# Editing an antibody Fv against a single-stranded DNA-binding protein

The target was the single-stranded DNA-binding protein from Sciscionella: MNQTVLTVVGNVATDPVLRKTAEQIPVANFRLASTERRFDKELGQWVDGDTLFIAVTSWRKLAERVGETLRTGDPVVVTGKIVTKSFEHEGNMRTVTEMTGYAIGPNIARCSVTVRRANHELEPVEWVPEVAA

The starting heavy chain (HC) and light chain (LC), each numbered sequentially, were: VH: EVQLQESGPSLVKPSQTLSLTCSVTGDSIIRLFLSWIRKFPGNKLEYMGYIFGEDNTDYHPSLKSRISITRDTSKNQHYLQLSSVTTEDTATYYCANLDGNYWGEGTLVTVSA VL: DIVLTQSPATLSVTPGDSVSLSCRASQSISSKLHWYQQKSHESPRLLIKYASALMSGIPSRFSGSGSGTDFTLSINSVETEDFGMYFCQQGLELPFTFGGGTKLEIK

Backbone model:
């Protein structure tokens, strides 16, 4: 109903950690850092502003791709659901805001990317869009 | 610059619990994924376990029943406890970040009667 | 667990020689292969990440190559400071694992 979905543009801040749950479901974790750049009038130059750090969790095939592909430093765009969770740690209440990534891609404004695509051969290929079930 | 330093006893008797501390300076451990690694006398390196995210841990399967990795963010320290040690646990113990670019100096722990 | 097999176990060379060290993974690890050097009484030192990315401060005589299952660390014109142990480590999935190491020693 009132899920919060947002897009974060930033950099991978930690190497993705790929593992499997007890149910053998792939899961990958990494931190995402998004640092604002702003002009400092007193210095007359651009400086780093506020930084958002957020834990990103991805699942299943996306997790496998994250583990295979992403590296610390990579410029990325992540869209996903965020929540703030509370939990007890060492007798103290703690809160954390975390993100489940639904879509993750390279920020091609900040890097060069090669996309592996279907073969574009000119040979006629009989392709019948039949309903297979 | 991030710096890590291990501390703890150098001699532990069999069946006791090995307890080590990793002190971190230069960044908050909340932002780091951290691990414990050990090097056996035959130059074999083994990841023992990891702490990452919101105090999530993952342990090497062979150690799962007797290892605990914890942290204290107010002291910027993370800890290793390994129970029921044997002479086979004699090794140099390192703490490191998971990216692998910051390592402690290591501490030799000998398990001997 | 992903097994990394390093060969040779020992490599005896004279300073000035060029060498290659091999690391083979039991399954594809993409390019998530990292190389460490460890000298006596020192901590491991990260040389190369992601198979081929040379870490800051590491001499350019070190280079890495490979992808999938077969990886190579090359040292062009070995210097006396290069003798020691070399380990590969896979960083694709937990548990992370190390190879058995190659000892680079003076002939």
């Amino acid at each position: 109903m009132n899920q919060t979905v947002l897009t974060v543009v930033g950099n991978v801040a930690t190497d993705p950690v790929l593992r499997k749950t007890a149910e053998q479901i792939p899961v990958a974790n990494f931190r995402l850092a998004s640092t604002e750049r702003r002009f400092d009038k007193e210095l007359g130059q651009w400086v780093d502003g506020d930084t958002l750090f957020i834990a990103v969790t991805s699942w299943r095939k996306l997790a496998e791709r994250v583990g295979e592909t992403l590296r610390t430093g990579d410029p990325v765009v992540v869209t996903g659901k965020i929540v703030t969770k509370s939990f007890e740690h060492e007798g103290n209440m703690r809160t954390v805001t975390e993100m489940t990534g639904y879509a993750i891609g390279p920020n091609i404004a900040r890097c060069s990317v090669t996309v592996r695509r279907a073969n574009h051969e000119l040979e006629p290929v009989e392709w019948v869009p039949e309903v297979a079930a | 610059e991030v710096q890590l330093q291990e501390s703890g006893p150098s001699l532990v008797k069999p069946s006791q619990t090995l307890s080590l501390t990793c002190s971190v300076t230069g960044d908050s451990i909340i932002r780091l994924f951290l691990s414990w690694i050990r090097k056996f006398p035959g130059n074999k390196l083994e990841y023992m376990g990891y702490i990452f995210g919101e105090d999530n841990t993952d342990y090497h399967p062979s150690l799962k029943s007797r290892i605990s990795i914890t942290r204290d963010t107010s002291k910027n320290q993370h800890y290793l406890q390994l129970s029921s040690v044997t002479t086979e646990d004699t090794a140099t113990y390192y703490c490191a970040n998971l990216d692998g670019n910051y390592w402690g100096e290591g501490t030799l722990v000998t398990v001997s009667a | 667990d992903i097994v990394l097999t390093q060969s040779p176990a020992t490599l005896s060379v004279t300073p000035g020689d060029s060498v290659s060290l091999s690391c083979r993974a039991s399954q594809s690890i993409s390019s998530k292969l990292h190389w460490y050097q460890q000298k006596s009484h020192e901590s491991p030192r990260l040389l190369i990440k992601y198979a081929s990315a040379l870490m800051s401060g590491i001499p350019s005589r070190f280079s890495g190559s490979g992808s999938g299952t077969d990886f190579t660390l090359s040292i062009n014109s070995v210097e006396t400071e290069d003798f020691g142990m070399y380990f590969c480590q896979q960083g694709l999935e937990l548990p992370f694992t190390f190879g058995g190491g190659t000892k680079l020693e003076i002939k």

All structures and outcomes described here were computed rather than measured.

## The light chain near target Asp15 and Glu68

The first step put threonine in place of LC Lys49 and phenylalanine in place of LC Tyr50. Carrying these edits, the binder formed a far weaker predicted interaction than the starting design. Lys49, in the framework, had made a salt bridge with target Asp15. Tyr50, in CDR-L2, had hydrogen-bonded to target Asp15 and the Thr72 backbone while resting against Asp15 and Arg71. The variant could not be placed reliably on the target, plausibly because Asp15 lost a positive charge and a hydroxyl partner at once.

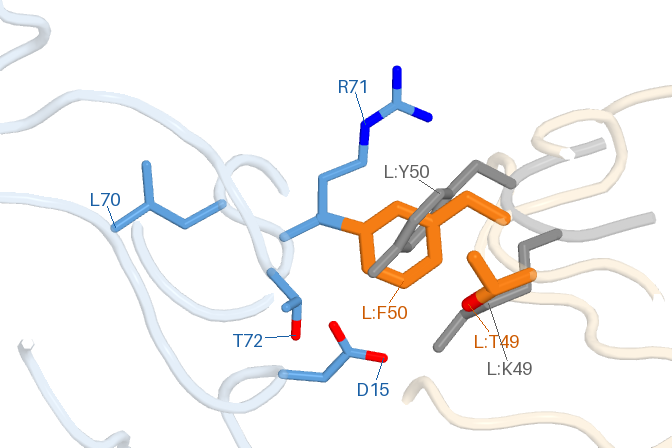
LC Lys49 to threonine and Tyr50 to phenylalanine are shown with old side chains gray, new ones orange, and target Asp15, Arg71 and Thr72 blue. Here and below, any dashes link polar atoms that lie close in one sampled model; the text follows the consensus of the predictions, so the two can differ.

With aspartate in place of LC Ser30, in CDR-L1, the complex was predicted to be far less stable. The serine had hydrogen-bonded to the backbone of target Glu68, and no dependable arrangement emerged without it. Aspartate normally cannot donate a side-chain hydrogen bond, and its charge may also have repelled that glutamate.

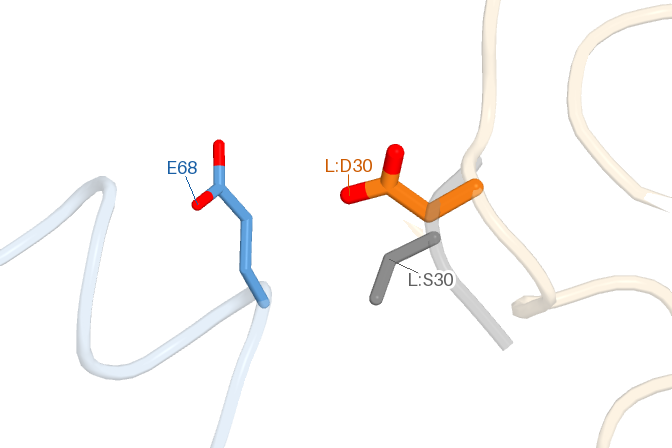
LC Ser30 to aspartate is shown beside target Glu68.

## Both chains around target Thr14 to Val17 and Gly67 to Thr72

The binder with methionine in place of HC Phe33 and leucine in place of LC Tyr50 fell far short of the starting design in predicted binding. Phe33, in CDR-H1, had lain against target Thr14, Val17, Phe30 and Arg31. Both edits removed aromatic rings, and leucine could not supply the tyrosine's hydrogen bonds. The resulting complex was too uncertain to interpret, and either edit could have been responsible.

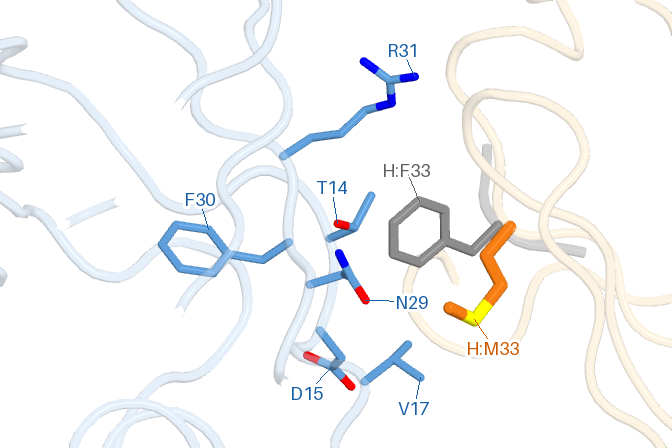
HC Phe33 to methionine is laid onto the earlier pose, with target Thr14, Val17, Phe30 and Arg31.

For tryptophan in place of HC Asp99 together with valine in place of LC Leu92, predicted affinity declined steeply. Asp99, in CDR-H3, had hydrogen-bonded to target Thr72 and the Asp15 backbone, while Leu92, in CDR-L3, had leaned on target Glu68. No trustworthy placement was found. Added bulk at one position and shorter reach at the other may both have spoiled the fit.

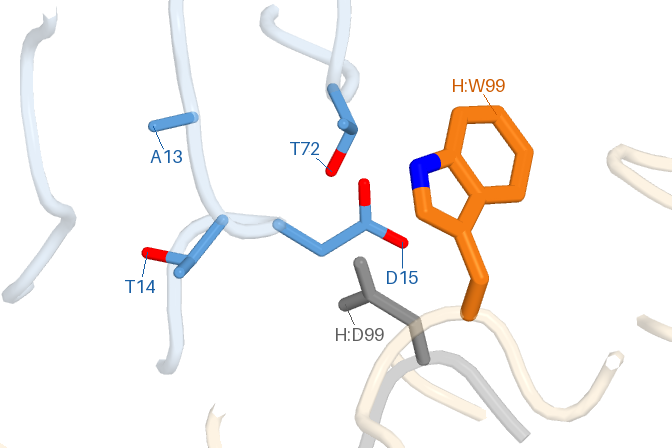
HC Asp99 to tryptophan is shown with target Thr14, Asp15 and Thr72.

The variant with tyrosine in place of HC Phe33 was set against the starting design, and its predicted binding was superior. The ring still met target Thr14, Val17 and Arg31, though no longer Phe30. Elsewhere, HC Tyr50 gained contact with target Val17, and LC Leu92 with target Leu18. Keeping the ring while adding a hydroxyl may have suited this partly polar patch and let neighbouring residues settle closer. This became the working design.

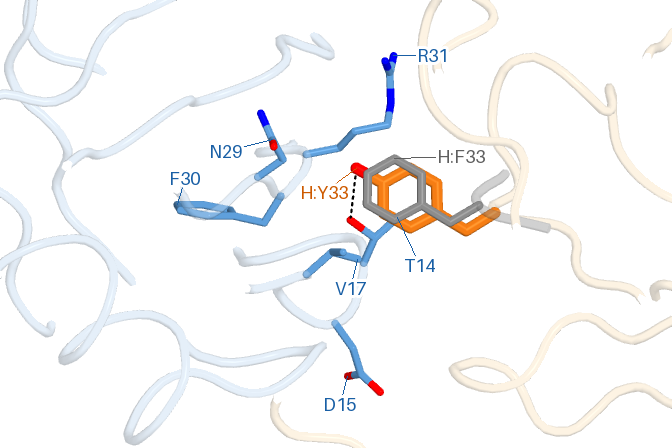
HC Phe33 to tyrosine is shown with target Thr14, Val17, Phe30 and Arg31.

In the variant with valine in place of HC Glu54 and tyrosine in place of LC Lys32, the modelled interaction was greatly weakened. Glu54, in CDR-H2, had touched target Val96. Lys32, in CDR-L1, had hydrogen-bonded to the backbone of target Gly67 and Leu70. A rigid ring probably could not imitate that flexible amine, although the paired edits and an uncertain structure left the cause open.

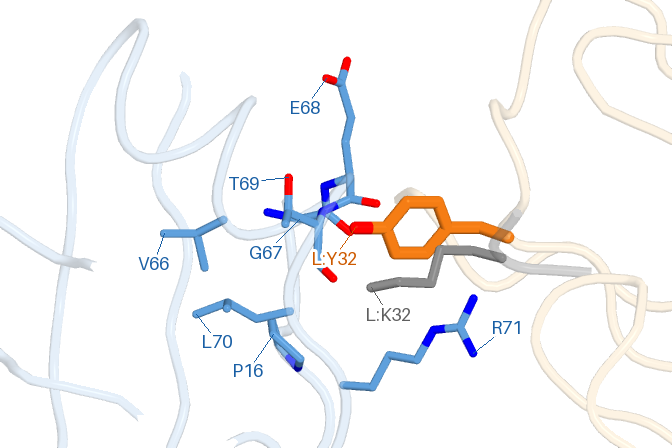
LC Lys32 to tyrosine is laid onto the earlier pose, with target Gly67, Glu68 and Leu70.

Carrying only tryptophan in place of HC Asp99, the binder formed a weaker predicted interaction than the working design. The ring lay against target Thr14 and Asp15, but the hydrogen bond to the Asp15 backbone disappeared, as did HC Tyr50's contact with target Val17. Relieving the nearness of two negative charges apparently did not repay those losses. The decline was milder than when valine also replaced LC Leu92, suggesting that the valine had contributed, though the backgrounds differed.

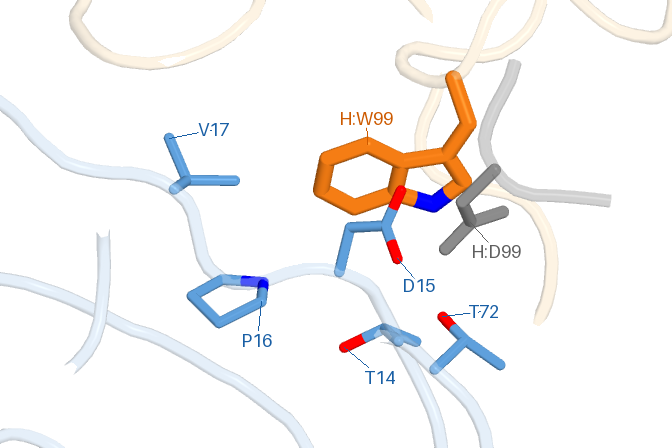
HC Asp99 to tryptophan is shown with target Thr14, Asp15 and Val17.

With asparagine in place of HC Asp99 and threonine in place of LC Ser31, the computed complex was less stable. Asparagine kept the hydrogen bond to the target Asp15 backbone and shed the like charge, but no longer packed against that residue. Threonine, in CDR-L1, hydrogen-bonded to target Arg71, which serine had only grazed, and HC Leu98 and LC Phe96 reached target Val17. These mostly favourable contacts did not explain the decline.

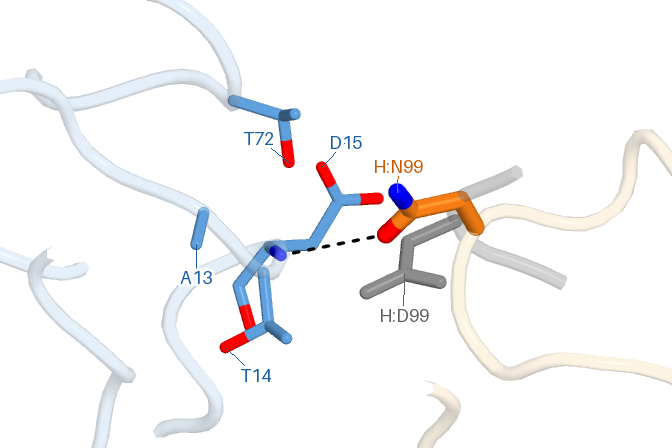
HC Asp99 to asparagine is shown with target Thr14, Asp15 and Thr72.

The binder with glycine in place of LC Lys32 greatly underperformed the working design in predicted binding. Glycine had no side chain to reach the backbone of target Gly67 and Leu70, and the binder's position became uncertain. This lone edit suggested that the lysine was an anchor, though glycine may also have loosened the loop.

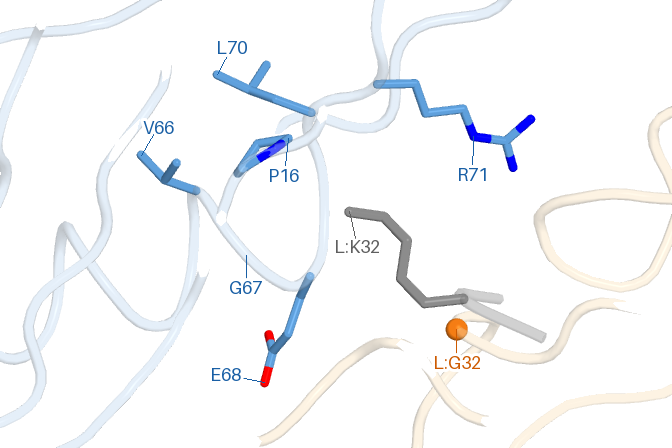
LC Lys32 to glycine is laid onto the earlier pose, with target Gly67 and Leu70.

For isoleucine in place of LC Tyr50, predicted affinity dropped far below that of the working design. No reliable complex was obtained. A branched hydrocarbon offered neither a hydroxyl for target Asp15 and the Thr72 backbone nor a flat face for target Arg71, so either feature of tyrosine may have mattered.

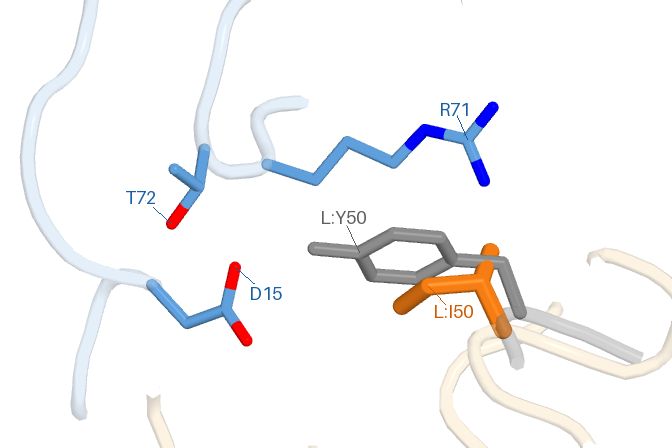
LC Tyr50 to isoleucine is shown with target Asp15, Arg71 and Thr72.

## Target Asn29, Arg31 and the neighbouring loops

When methionine in place of HC Phe52 was compared with the working design, its predicted binding was inferior. Both side chains, in CDR-H2, rested on target Asn29, so the contacts gave no explanation. A rigid ring may simply have fitted better than a flexible chain.

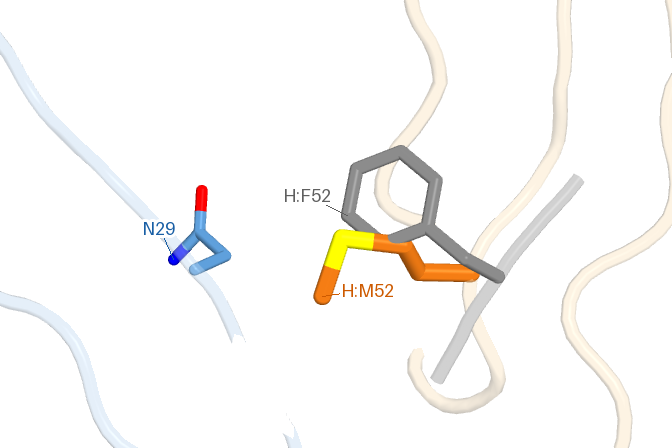
HC Phe52 to methionine is shown beside target Asn29.

In the variant with histidine in place of HC Tyr33 and serine in place of HC Asp99, the modelled interaction was weakened. Histidine retained target Thr14 but lost Val17 and Arg31. Serine scarcely reached target Asp15 and made no hydrogen bond to its backbone. Both replacements were smaller and probably left this patch underfilled.

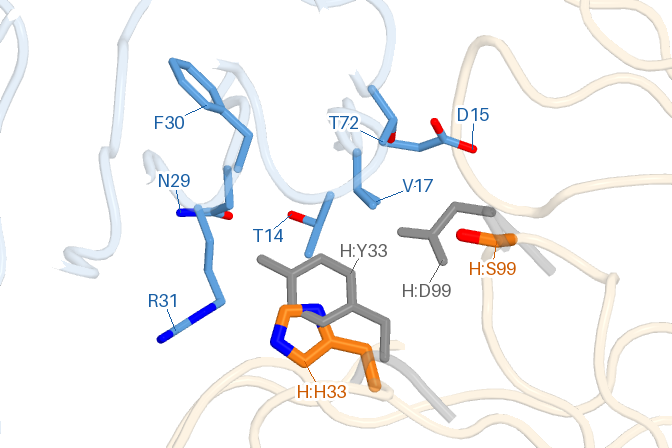
HC Tyr33 to histidine and Asp99 to serine are shown with target Thr14, Asp15, Val17 and Arg31.

Carrying methionine in place of HC Phe52 and arginine in place of LC Tyr50, the binder formed a far weaker predicted interaction. It had no well-defined position on the target. Since methionine alone had cost less, arginine probably added to the damage. Its charge might have attracted target Asp15, but it replaced a ring that had lain against the similarly positive target Arg71.

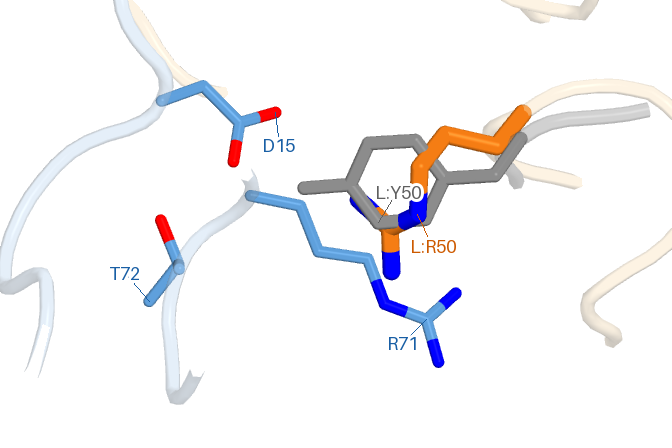
LC Tyr50 to arginine is shown with target Asp15, Arg71 and Thr72.

With phenylalanine in place of HC Arg31, in CDR-H1, the complex was predicted to be less stable. The arginine had only brushed target Thr14 and Arg31, whereas the ring settled against target Arg31. LC Tyr50 also gained packing with target Asp15, and LC Phe96 with target Val17. The added contacts did not account for the result.

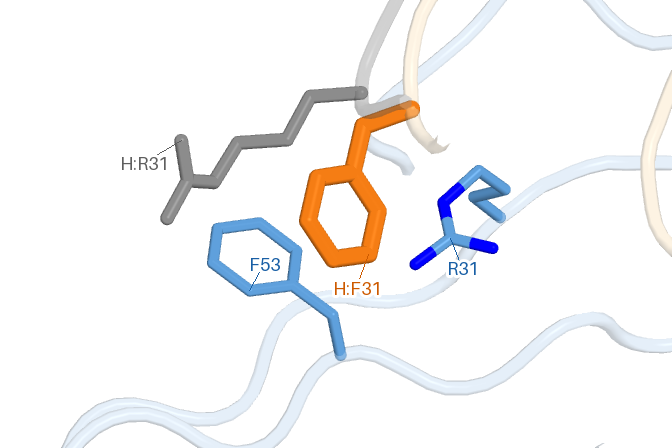
HC Arg31 to phenylalanine is shown with target Arg31 and Phe53.

The binder with asparagine in place of HC Arg31 and aspartate in place of LC Ser31 outperformed the working design in predicted binding. Asparagine hardly touched target Arg31, while aspartate turned a glancing contact with target Arg71 into a salt bridge. HC Thr73 gained a backbone hydrogen bond to target Glu90, but HC Tyr33 and Phe52 lost target Arg31 and Asn29, respectively. LC Lys32 exchanged its bond to target Gly67 for packing against Glu68, and sat near Arg71's like charge. Better charge matching was a plausible cause, though neither edit was tested alone. Both joined the working design.

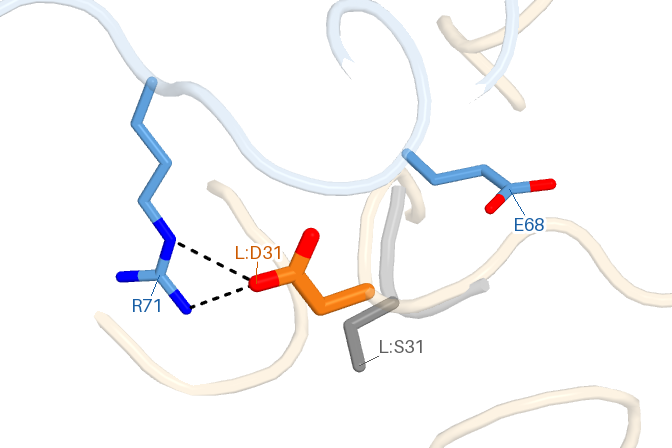
LC Ser31 to aspartate is shown with target Glu68 and Arg71.

## CDR-L3 along target Val17 to Arg19

For leucine in place of LC Glu93 and tyrosine in place of LC Phe96, predicted affinity improved over the working design. Glutamate had contacted target Leu18, and leucine covered both Leu18 and Arg19. Tyrosine only skimmed target Pro16 and Val17, where phenylalanine had packed against Val17. HC Phe52 regained target Asn29, and HC Asp58 met target Arg19. Leucine may have suited the hydrocarbon parts of this strand's side chains, but the credit could not be divided. Both edits were kept.

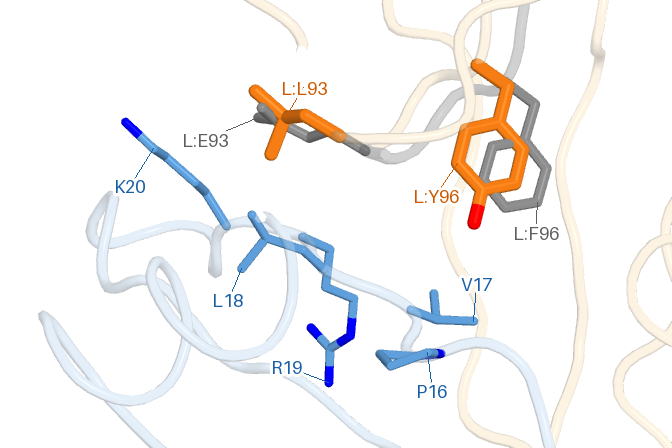
LC Glu93 to leucine and Phe96 to tyrosine are shown with target Pro16, Val17, Leu18 and Arg19.

## The whole interface

The best design carried HC Asn31 and Tyr33 with LC Asp31, Leu93 and Tyr96, and was predicted to bind far better than the start. Its sequences were: VH: EVQLQESGPSLVKPSQTLSLTCSVTGDSIINLYLSWIRKFPGNKLEYMGYIFGEDNTDYHPSLKSRISITRDTSKNQHYLQLSSVTTEDTATYYCANLDGNYWGEGTLVTVSA VL: DIVLTQSPATLSVTPGDSVSLSCRASQSISDKLHWYQQKSHESPRLLIKYASALMSGIPSRFSGSGSGTDFTLSINSVETEDFGMYFCQQGLLLPYTFGGGTKLEIK

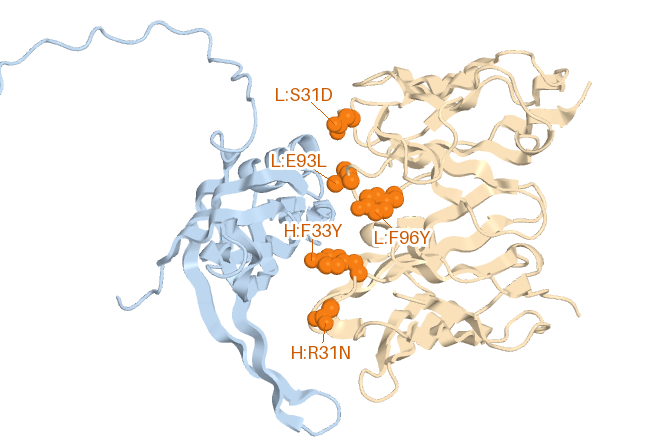
The final complex is shown with the target pale blue, the binder pale orange and the changed side chains as orange spheres.

The predictions favoured precise polar partners for the target's loops: LC Lys49 and Tyr50 for target Asp15, and LC Ser30 and Lys32 for the backbone at target Glu68 and Leu70. An acid at LC position 31, facing target Arg71, was favoured together with neutral asparagine at HC position 31. Along target Val17 to Arg19, they favoured aromatic and aliphatic packing from HC Tyr33 and Tyr50 and LC Leu92, Leu93 and Leu94, with Leu94 also pairing its backbone with target Leu18.

They argued most strongly against replacing LC Tyr50 or Lys32, or putting aspartate at LC position 30. They also favoured keeping HC Phe52 and Asp99, despite the latter's acidic neighbour, and avoiding phenylalanine at HC position 31.